Client: My target is a bacterial hydroxyacylglutathione hydrolase: MLRANQFRYADDNLGYVIHGEEEAMVVDGGAVAAIVSHLEGMKLALRYVASTHNHPDHTSGNADLMNRHGAVLLNPGALPDGFRVELDGHEIVVFRTPGHTEDSVCFYAEPFLFTGDTLFNGTIGNCFSGDERGFYRSVKKLMALPGSTIVYAGHDYVRNALAFAKTMAPDPEAFAACLRRYDPAHVFTHLDDELKVNPYLRFNDPKVVGILKEKGLPAATEWQRWQSLMTLE

The starting minibinder has 87 residues: SKEIYLKFNAQKLLDLLKKILKIVEETPSPDSLHRLKKDIIAVVAYYIQLTEAFMKEYGGGGLIEFKAKMVIALLKNIAKFYRRAAQ

Computed backbone of the complex, before any changes:
């Protein structure tokens, strides 16, 4: 089974090492010194350097990591949907998830999902691709994964995300549990938590539909509700 | 769905992007806008990198192209940021 380690850098950025017994893959590896120290301490051979998308805060460590190791660069723009990366005899699946950027991908190393800036813990990314319908489809693709899926995002926006989520009539117990469980040393949620608390995934929740209608926003179709939600925060 | 591109003089675009970056970085804003502000900064920084790479390969007088929908998306997010920051 693959393992994952989370590394904070540049205030709220989150990067990751995915590894088996001998081999590792870095995702959004901006925490270069900490990642190198971890790889050396665990005696892991770095096979791949990957990014969830090509924004500089998610690629900033790539050159340094490549120069220190004979790793292969996985450019998100070049990875087809469903592409499989082998690491220590296990598979990591690439999902194309355009929306935040055209080149946005997620990496799925069951049960871990590395979502970059597509899906955060409690919110979603801003659409800079200009393709809001594509972003909507990308988010729905991720929502279809098992509820036990662990969401590892590209930034720790939890406190800001939960402040907005509170205004969208979340289940009180699920919301309180999310706030209580938040640990800045290990930032994650399960997909089931996201479905209950994340307003951008609750577009079919009658409470959210009611809020949109009260605000005079389109709410008749699922697509309309998603578009309306994107205007609120 | 015909893709439309906008063309920019590379040196003029670089100068403008650097001004935008500085202005956004220096704009006071509430914590509720932290995510949007950081995203705008990252996107503008990315366009600066692309423009610098273009100028290194083709010179500063060249015309660099971007998809109109991406430029519009950046402008819409900048406008949203300032509208919300003024409230």
């Amino acid at each position: 089974m693959l393992r994952a380690n989370q590394f904070r850098y540049a205030d709220d950025n989150l990067g990751y090492v995915i590894h088996g017994e001998e081999e590792a893959m870095v995702v959004d590896g901006g925490a270069v010194a900490a990642i190198v120290s971890h790889l050396e301490g665990m005696k892991l051979a770095l096979r791949y350097v990957a990014s969830t998308h090509n924004h500089p805060d998610h690629t900033s460590g790539n050159a340094d990591l490549m120069n220190r190791h004979g790793a292969v660069l996985l450019n998100p723009g070049a990875l087809p949907d469903g592409f499989r990366v082998e690491l220590d005899g296990h598979e990591i699946v690439v999902f194309r998830t355009p929306g935040h950027t055209e080149d946005s991908v997620c990496f799925y190393a069951e049960p871990f999902l590395f979502t970059g800036d597509t899906l955060f813990n409690g919110t979603i990314g801003n659409c800079f691709s200009g393709d809001e319908r594509g972003f909507y489809r990308s988010v729905k693709k991720l929502m279809a994964l098992p509820g036990s899926t662990i969401v590892y995002a590209g930034h720790d926006y939890v406190r800001n995300a939960l402040a907005f989520a509170k205004t969208m009539a979340p289940d009180p117990e699920a919301f309180a549990a999310c706030l209580r469980r938040y640990d800045p040393a290990h930032v994650f949620t399960h997909l089931d938590d996201e479905l209950k608390v994340n307003p951008y995934l609750r577009f079919n929740d009658p409470k959210v539909v009611g809020i949109l209608k009260e605000k005079g926003l389109p709410a008749a179709t699922e697509w309309q509700r998603w578009q309306s939600l994107m205007t609120l925060e | 769905s015909k893709e439309i591109y906008l063309k920019f003089n590379a040196q003029k675009l670089l100068d403008l992007l650097k001004k935008i970056l500085k202005i956004v970085e220096e704009t006071p804003s509430p914590d509720s806008l932290h995510r949007l502000k950081k995203d705008i900064i990252a996107v503008v920084a990315y366009y600066i990198q692309l423009t610098e790479a273009f100028m290194k390969e083709y010179g500063g007088g060249g015309l660099i192209e971007f998809k109109a929908k991406m430029v519009i998306a950046l402008l819409k997010n900048i406008a949203k940021f300032y509208r919300r920051a003024a409230q």

What is the site like?

Consultant: It is mostly loops, including the target's H55, F128 and acidic E102 and E233, faced mainly by binder helices 2 and 3. All structures and effects on binding here are computed, so they are plausible estimates rather than measurements.

Client: What does V43T do in the binder?

Consultant: Predicted binding is improved, making this variant the reference, the best design so far. On helix 2, threonine keeps valine's contact with target F128 and adds a hydrogen bond to target H55. A hydroxyl on a similarly sized side chain seems to suit this partly polar spot.

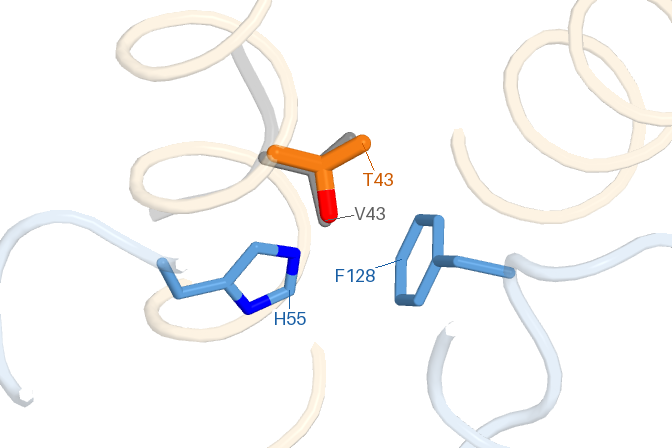
V43T with target H55 and F128, showing the old side chain gray, the new one orange and target residues blue. Dashes in these pictures mark polar contacts in a single prediction; the text goes by what most predictions agree on, which may be fewer bonds.

Client: And D39L?

Consultant: It is predicted to bind far worse. The helix 2 aspartate hydrogen-bonds to target N126 and touches F128, though near the negative D117. Leucine yields no reliable placement, perhaps because its greasy bulk fits poorly there.

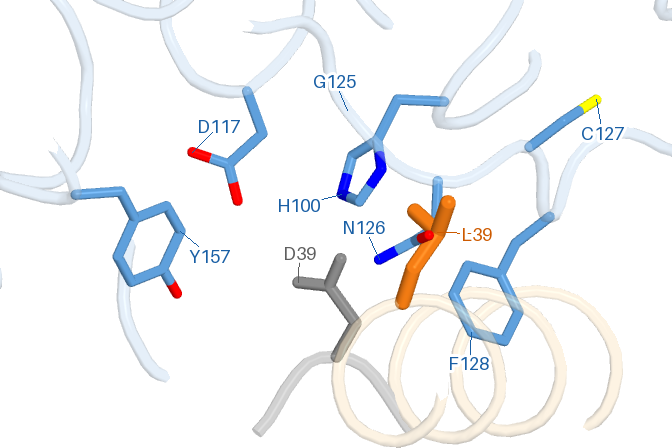
D39L overlaid on the earlier pose, near target D117, N126 and F128.

Client: What about K69R?

Consultant: This variant is predicted to bind better and becomes the reference. On helix 3, arginine retains lysine's salt bridge to target E102 and contact with G130. Its broader charged group also hydrogen-bonds to the S129 backbone, which may explain the gain.

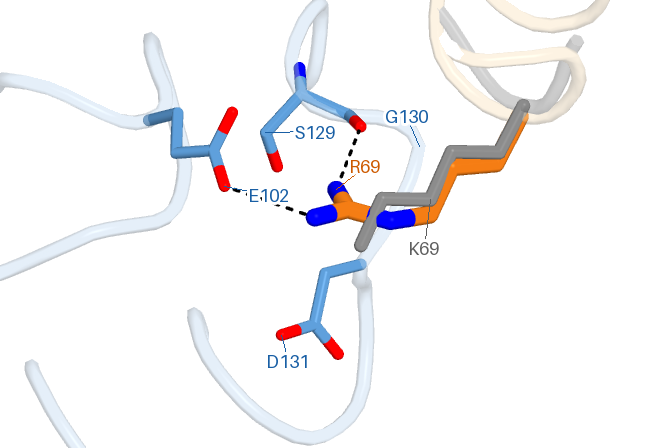
K69R with target E102, S129, G130 and D131.

Client: How does H34Y+T43M+A45I fare?

Consultant: Predicted binding is sharply reduced, with no dependable pose. Binder H34 and A45 only graze the target beforehand, whereas T43 bonds to target H55 through a hydroxyl that methionine lacks. That loss or crowding along helix 2 could be responsible, but no substitution is isolated.

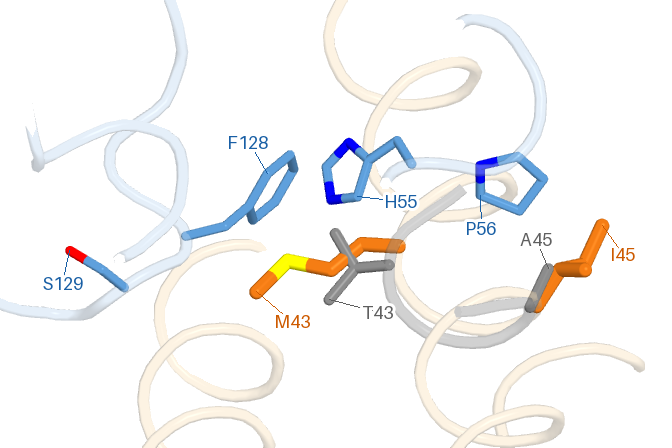
T43M and A45I with target H55, P56 and F128.

Client: And R35Q+A42N+Y46N?

Consultant: It is predicted to bind much worse and cannot be placed with confidence. In the reference, binder R35 pairs with target E233, A42 touches target H55, and Y46 lies against target N54, H55 and P56. Losing the charge and the aromatic ring may both matter.

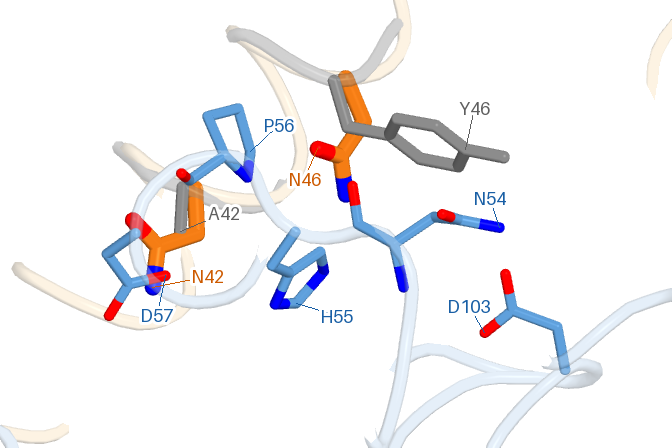
Y46N and A42N overlaid on the earlier pose, near target N54, H55 and P56.

Client: What happens with T43V?

Consultant: Predicted binding is reduced. Valine still meets target F128 but cannot hydrogen-bond to H55, supporting a role for the hydroxyl. Binder N77 also loses its bond to the target's C127 backbone. T43 stays.

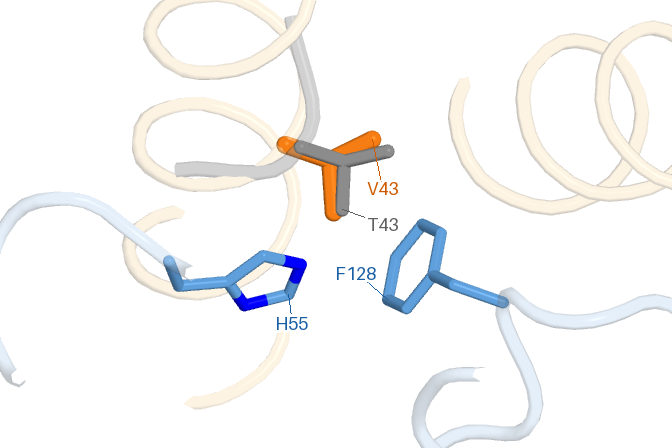
T43V with target H55 and F128.

Client: What about A42Y?

Consultant: Predicted binding is essentially unchanged, so alanine stays. Tyrosine extends the contact from target H55 to P56 and D57. There appears to be room for a ring, but little reward.

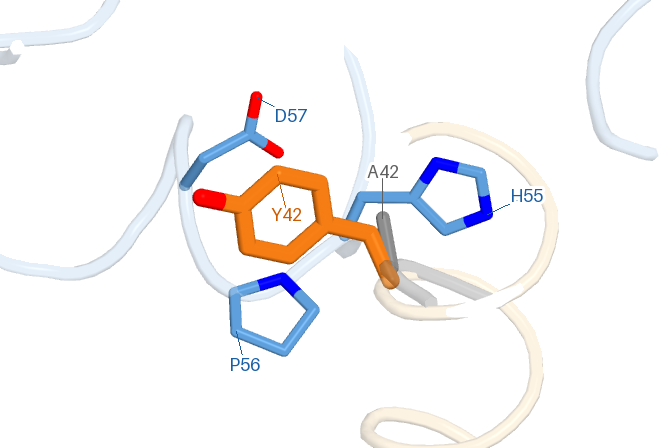
A42Y with target H55, P56 and D57.

Client: And R35K+D39G+N77Q?

Consultant: The combination is predicted to bind better and is the new reference. Like arginine, K35 pairs with target E233, touches Y157 and hydrogen-bonds to T123 and the I124 backbone, but it also nestles against F120 and T123. G39 gives up the bond to target N126 while removing a negative charge near D117. On helix 3, Q77 keeps touching target F128 but loses the C127 backbone bond. Relief of repulsion is plausible, though no single substitution can take the credit.

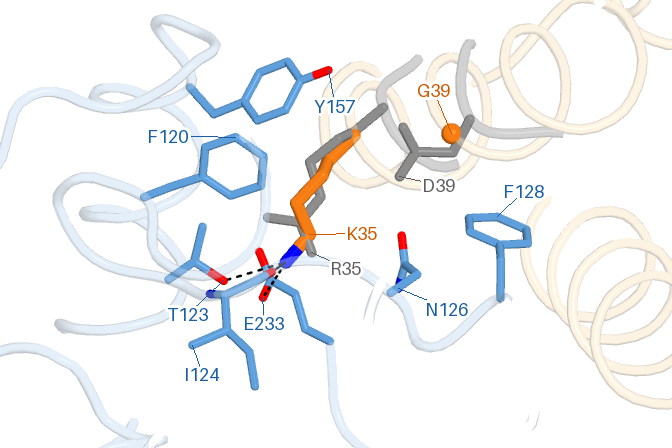
R35K and D39G with target F120, T123, N126, F128 and E233.

Client: What does A73H do?

Consultant: It is predicted to bind worse. The helix 3 alanine rests against target F128. Histidine adds contacts with C127 and G130, including a backbone hydrogen bond, but binder T43 loses its bond to target H55. The larger residue may shift the binder unfavorably.

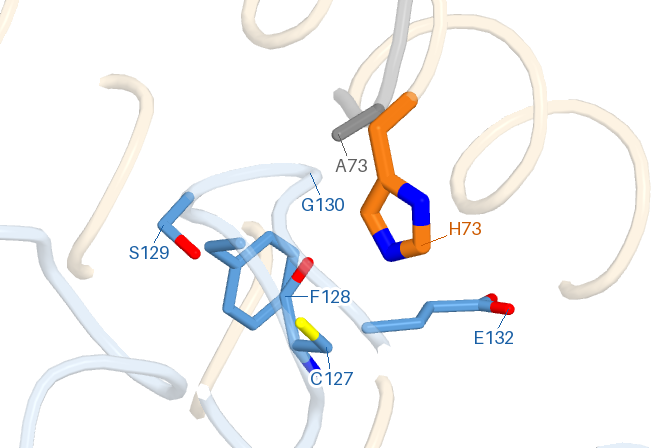
A73H with target C127, F128 and G130.

Client: How about D31E?

Consultant: Predicted binding stays about level, so D31 remains. This loop residue already bonds through its backbone to target N160. Glutamate adds packing and another hydrogen bond there, perhaps offset by the cost of restraining a longer side chain.

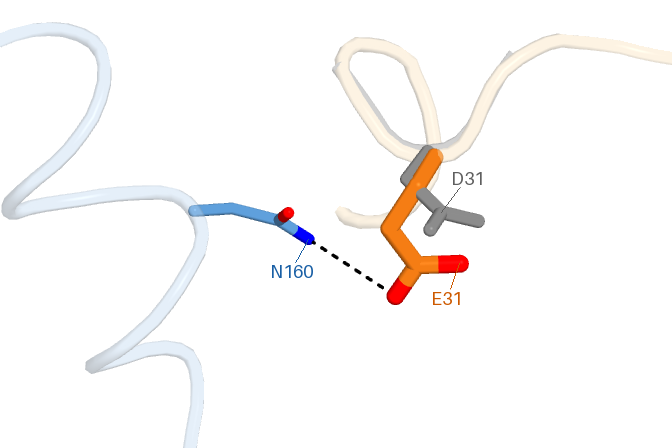
D31E with target N160.

Client: And M70T?

Consultant: There is little change in predicted binding, and the reference stands. Both residues touch target S129 from helix 3, suggesting that methionine's length is unnecessary.

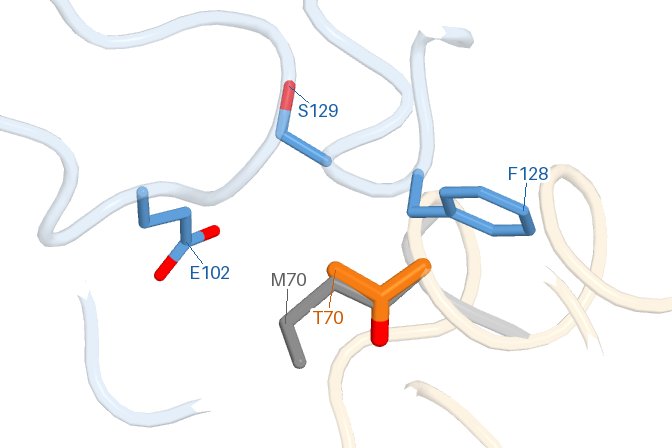
M70T with target E102, F128 and S129.

Client: What about M70E?

Consultant: Again, predicted binding is about the same, and M70 stays. Glutamate keeps the contact with target S129 but brings negative charge near E102, while binder Q77 gains a bond to the target's C127 backbone. These effects may cancel.

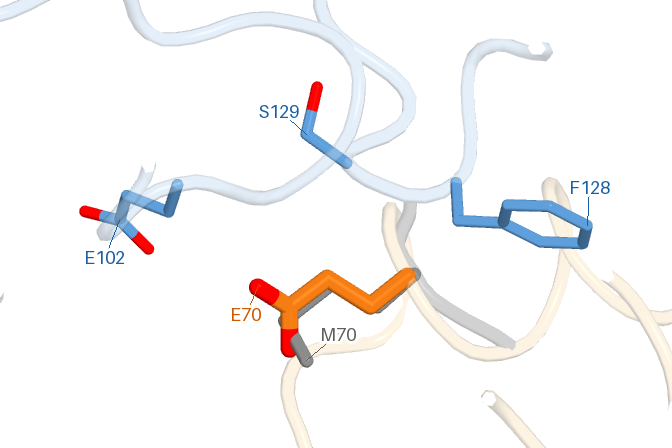
M70E with target E102, F128 and S129.

Client: How does A42G+R69K+Q77N compare?

Consultant: It is predicted to bind about equally well and is not kept. G42 loses most contact with target H55. K69 keeps the salt bridge to target E102 but lacks the one arginine now makes to D131, while N77 regains the bond to the target's C127 backbone. Losses and gains may balance.

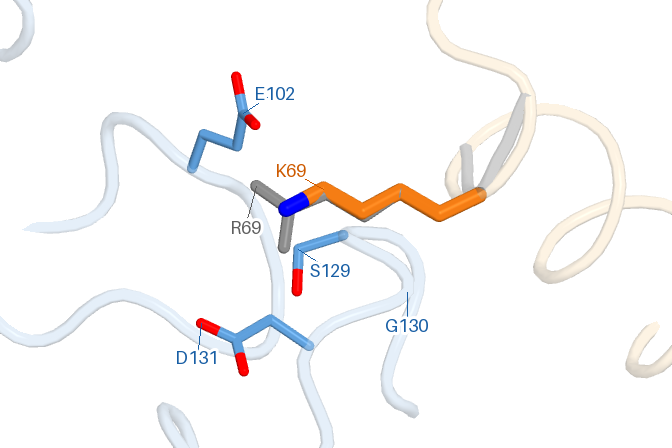
R69K with target E102, G130 and D131.

Client: What does T43V do in the current reference?

Consultant: Predicted binding is greatly reduced, leaving no trustworthy pose. The hydroxyl that bonds to target H55 is gone again. It may matter more now that binder positions 39 and 77 have lost their hydrogen bonds.

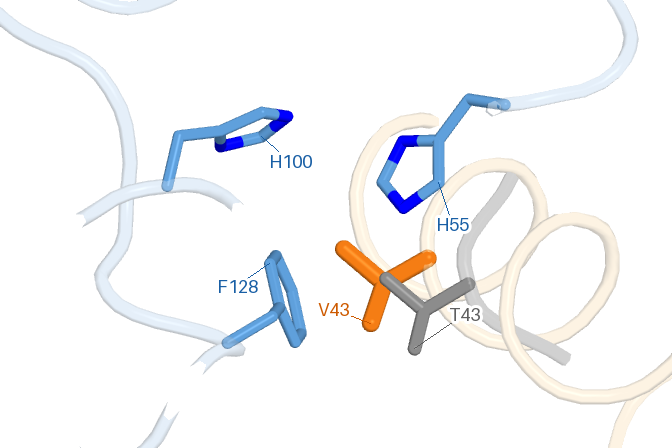
T43V overlaid on the earlier pose, near target H55, H100 and F128.

Client: And K35Q+T43V+Y46A?

Consultant: This variant is predicted to bind far worse, with no convincing placement. It removes the charge facing target E233, the hydroxyl facing H55 and the ring against P56. T43V alone causes a large drop, so the other substitutions' share is unknown.

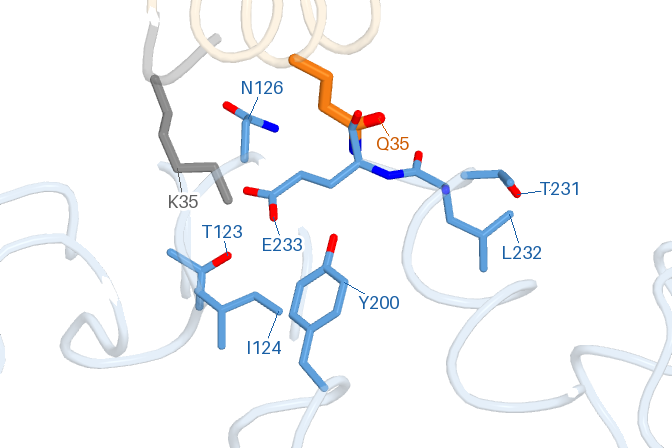
K35Q overlaid on the earlier pose, near target T123, I124 and E233.

Client: Which design ranks best overall?

Consultant: The one carrying R35K+D39G+V43T+K69R+N77Q, which is predicted to bind far better than the start: SKEIYLKFNAQKLLDLLKKILKIVEETPSPDSLHKLKKGIIATVAYYIQLTEAFMKEYGGGGLIEFKARMVIALLKQIAKFYRRAAQ

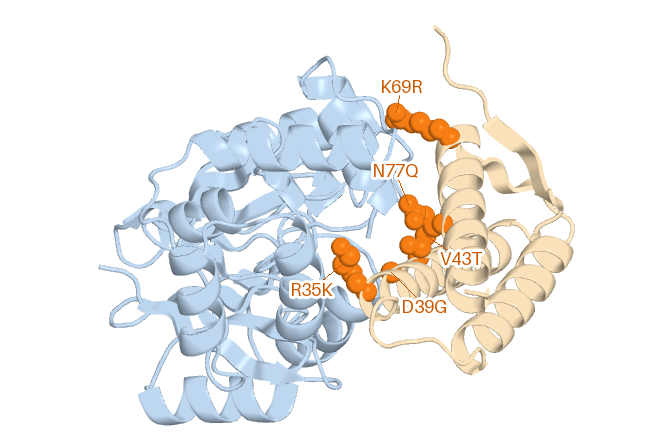
The whole final complex, with the target pale blue, the binder pale orange and side chains that differ from the start as orange spheres.

Client: What does this target want from a binder?

Consultant: The predictions most clearly favor threonine at binder position 43, bonding to target H55 while touching F128. They also favor arginine at 69 beside target E102 and, as a set, K35, G39 and Q77, with the lysine facing target E233. In the modelled interface, binder I40, A73 and L74 surround target F128, and Y46 covers target N54 through P56, though its contribution is never isolated.

Binder positions 31, 42 and 70 tolerate the single substitutions tried, without clear gain. The predictions argue against leucine at 39, histidine at 73 and losing the hydroxyl at 43, and more tentatively against removing the positive charge at 35 or the ring at 46.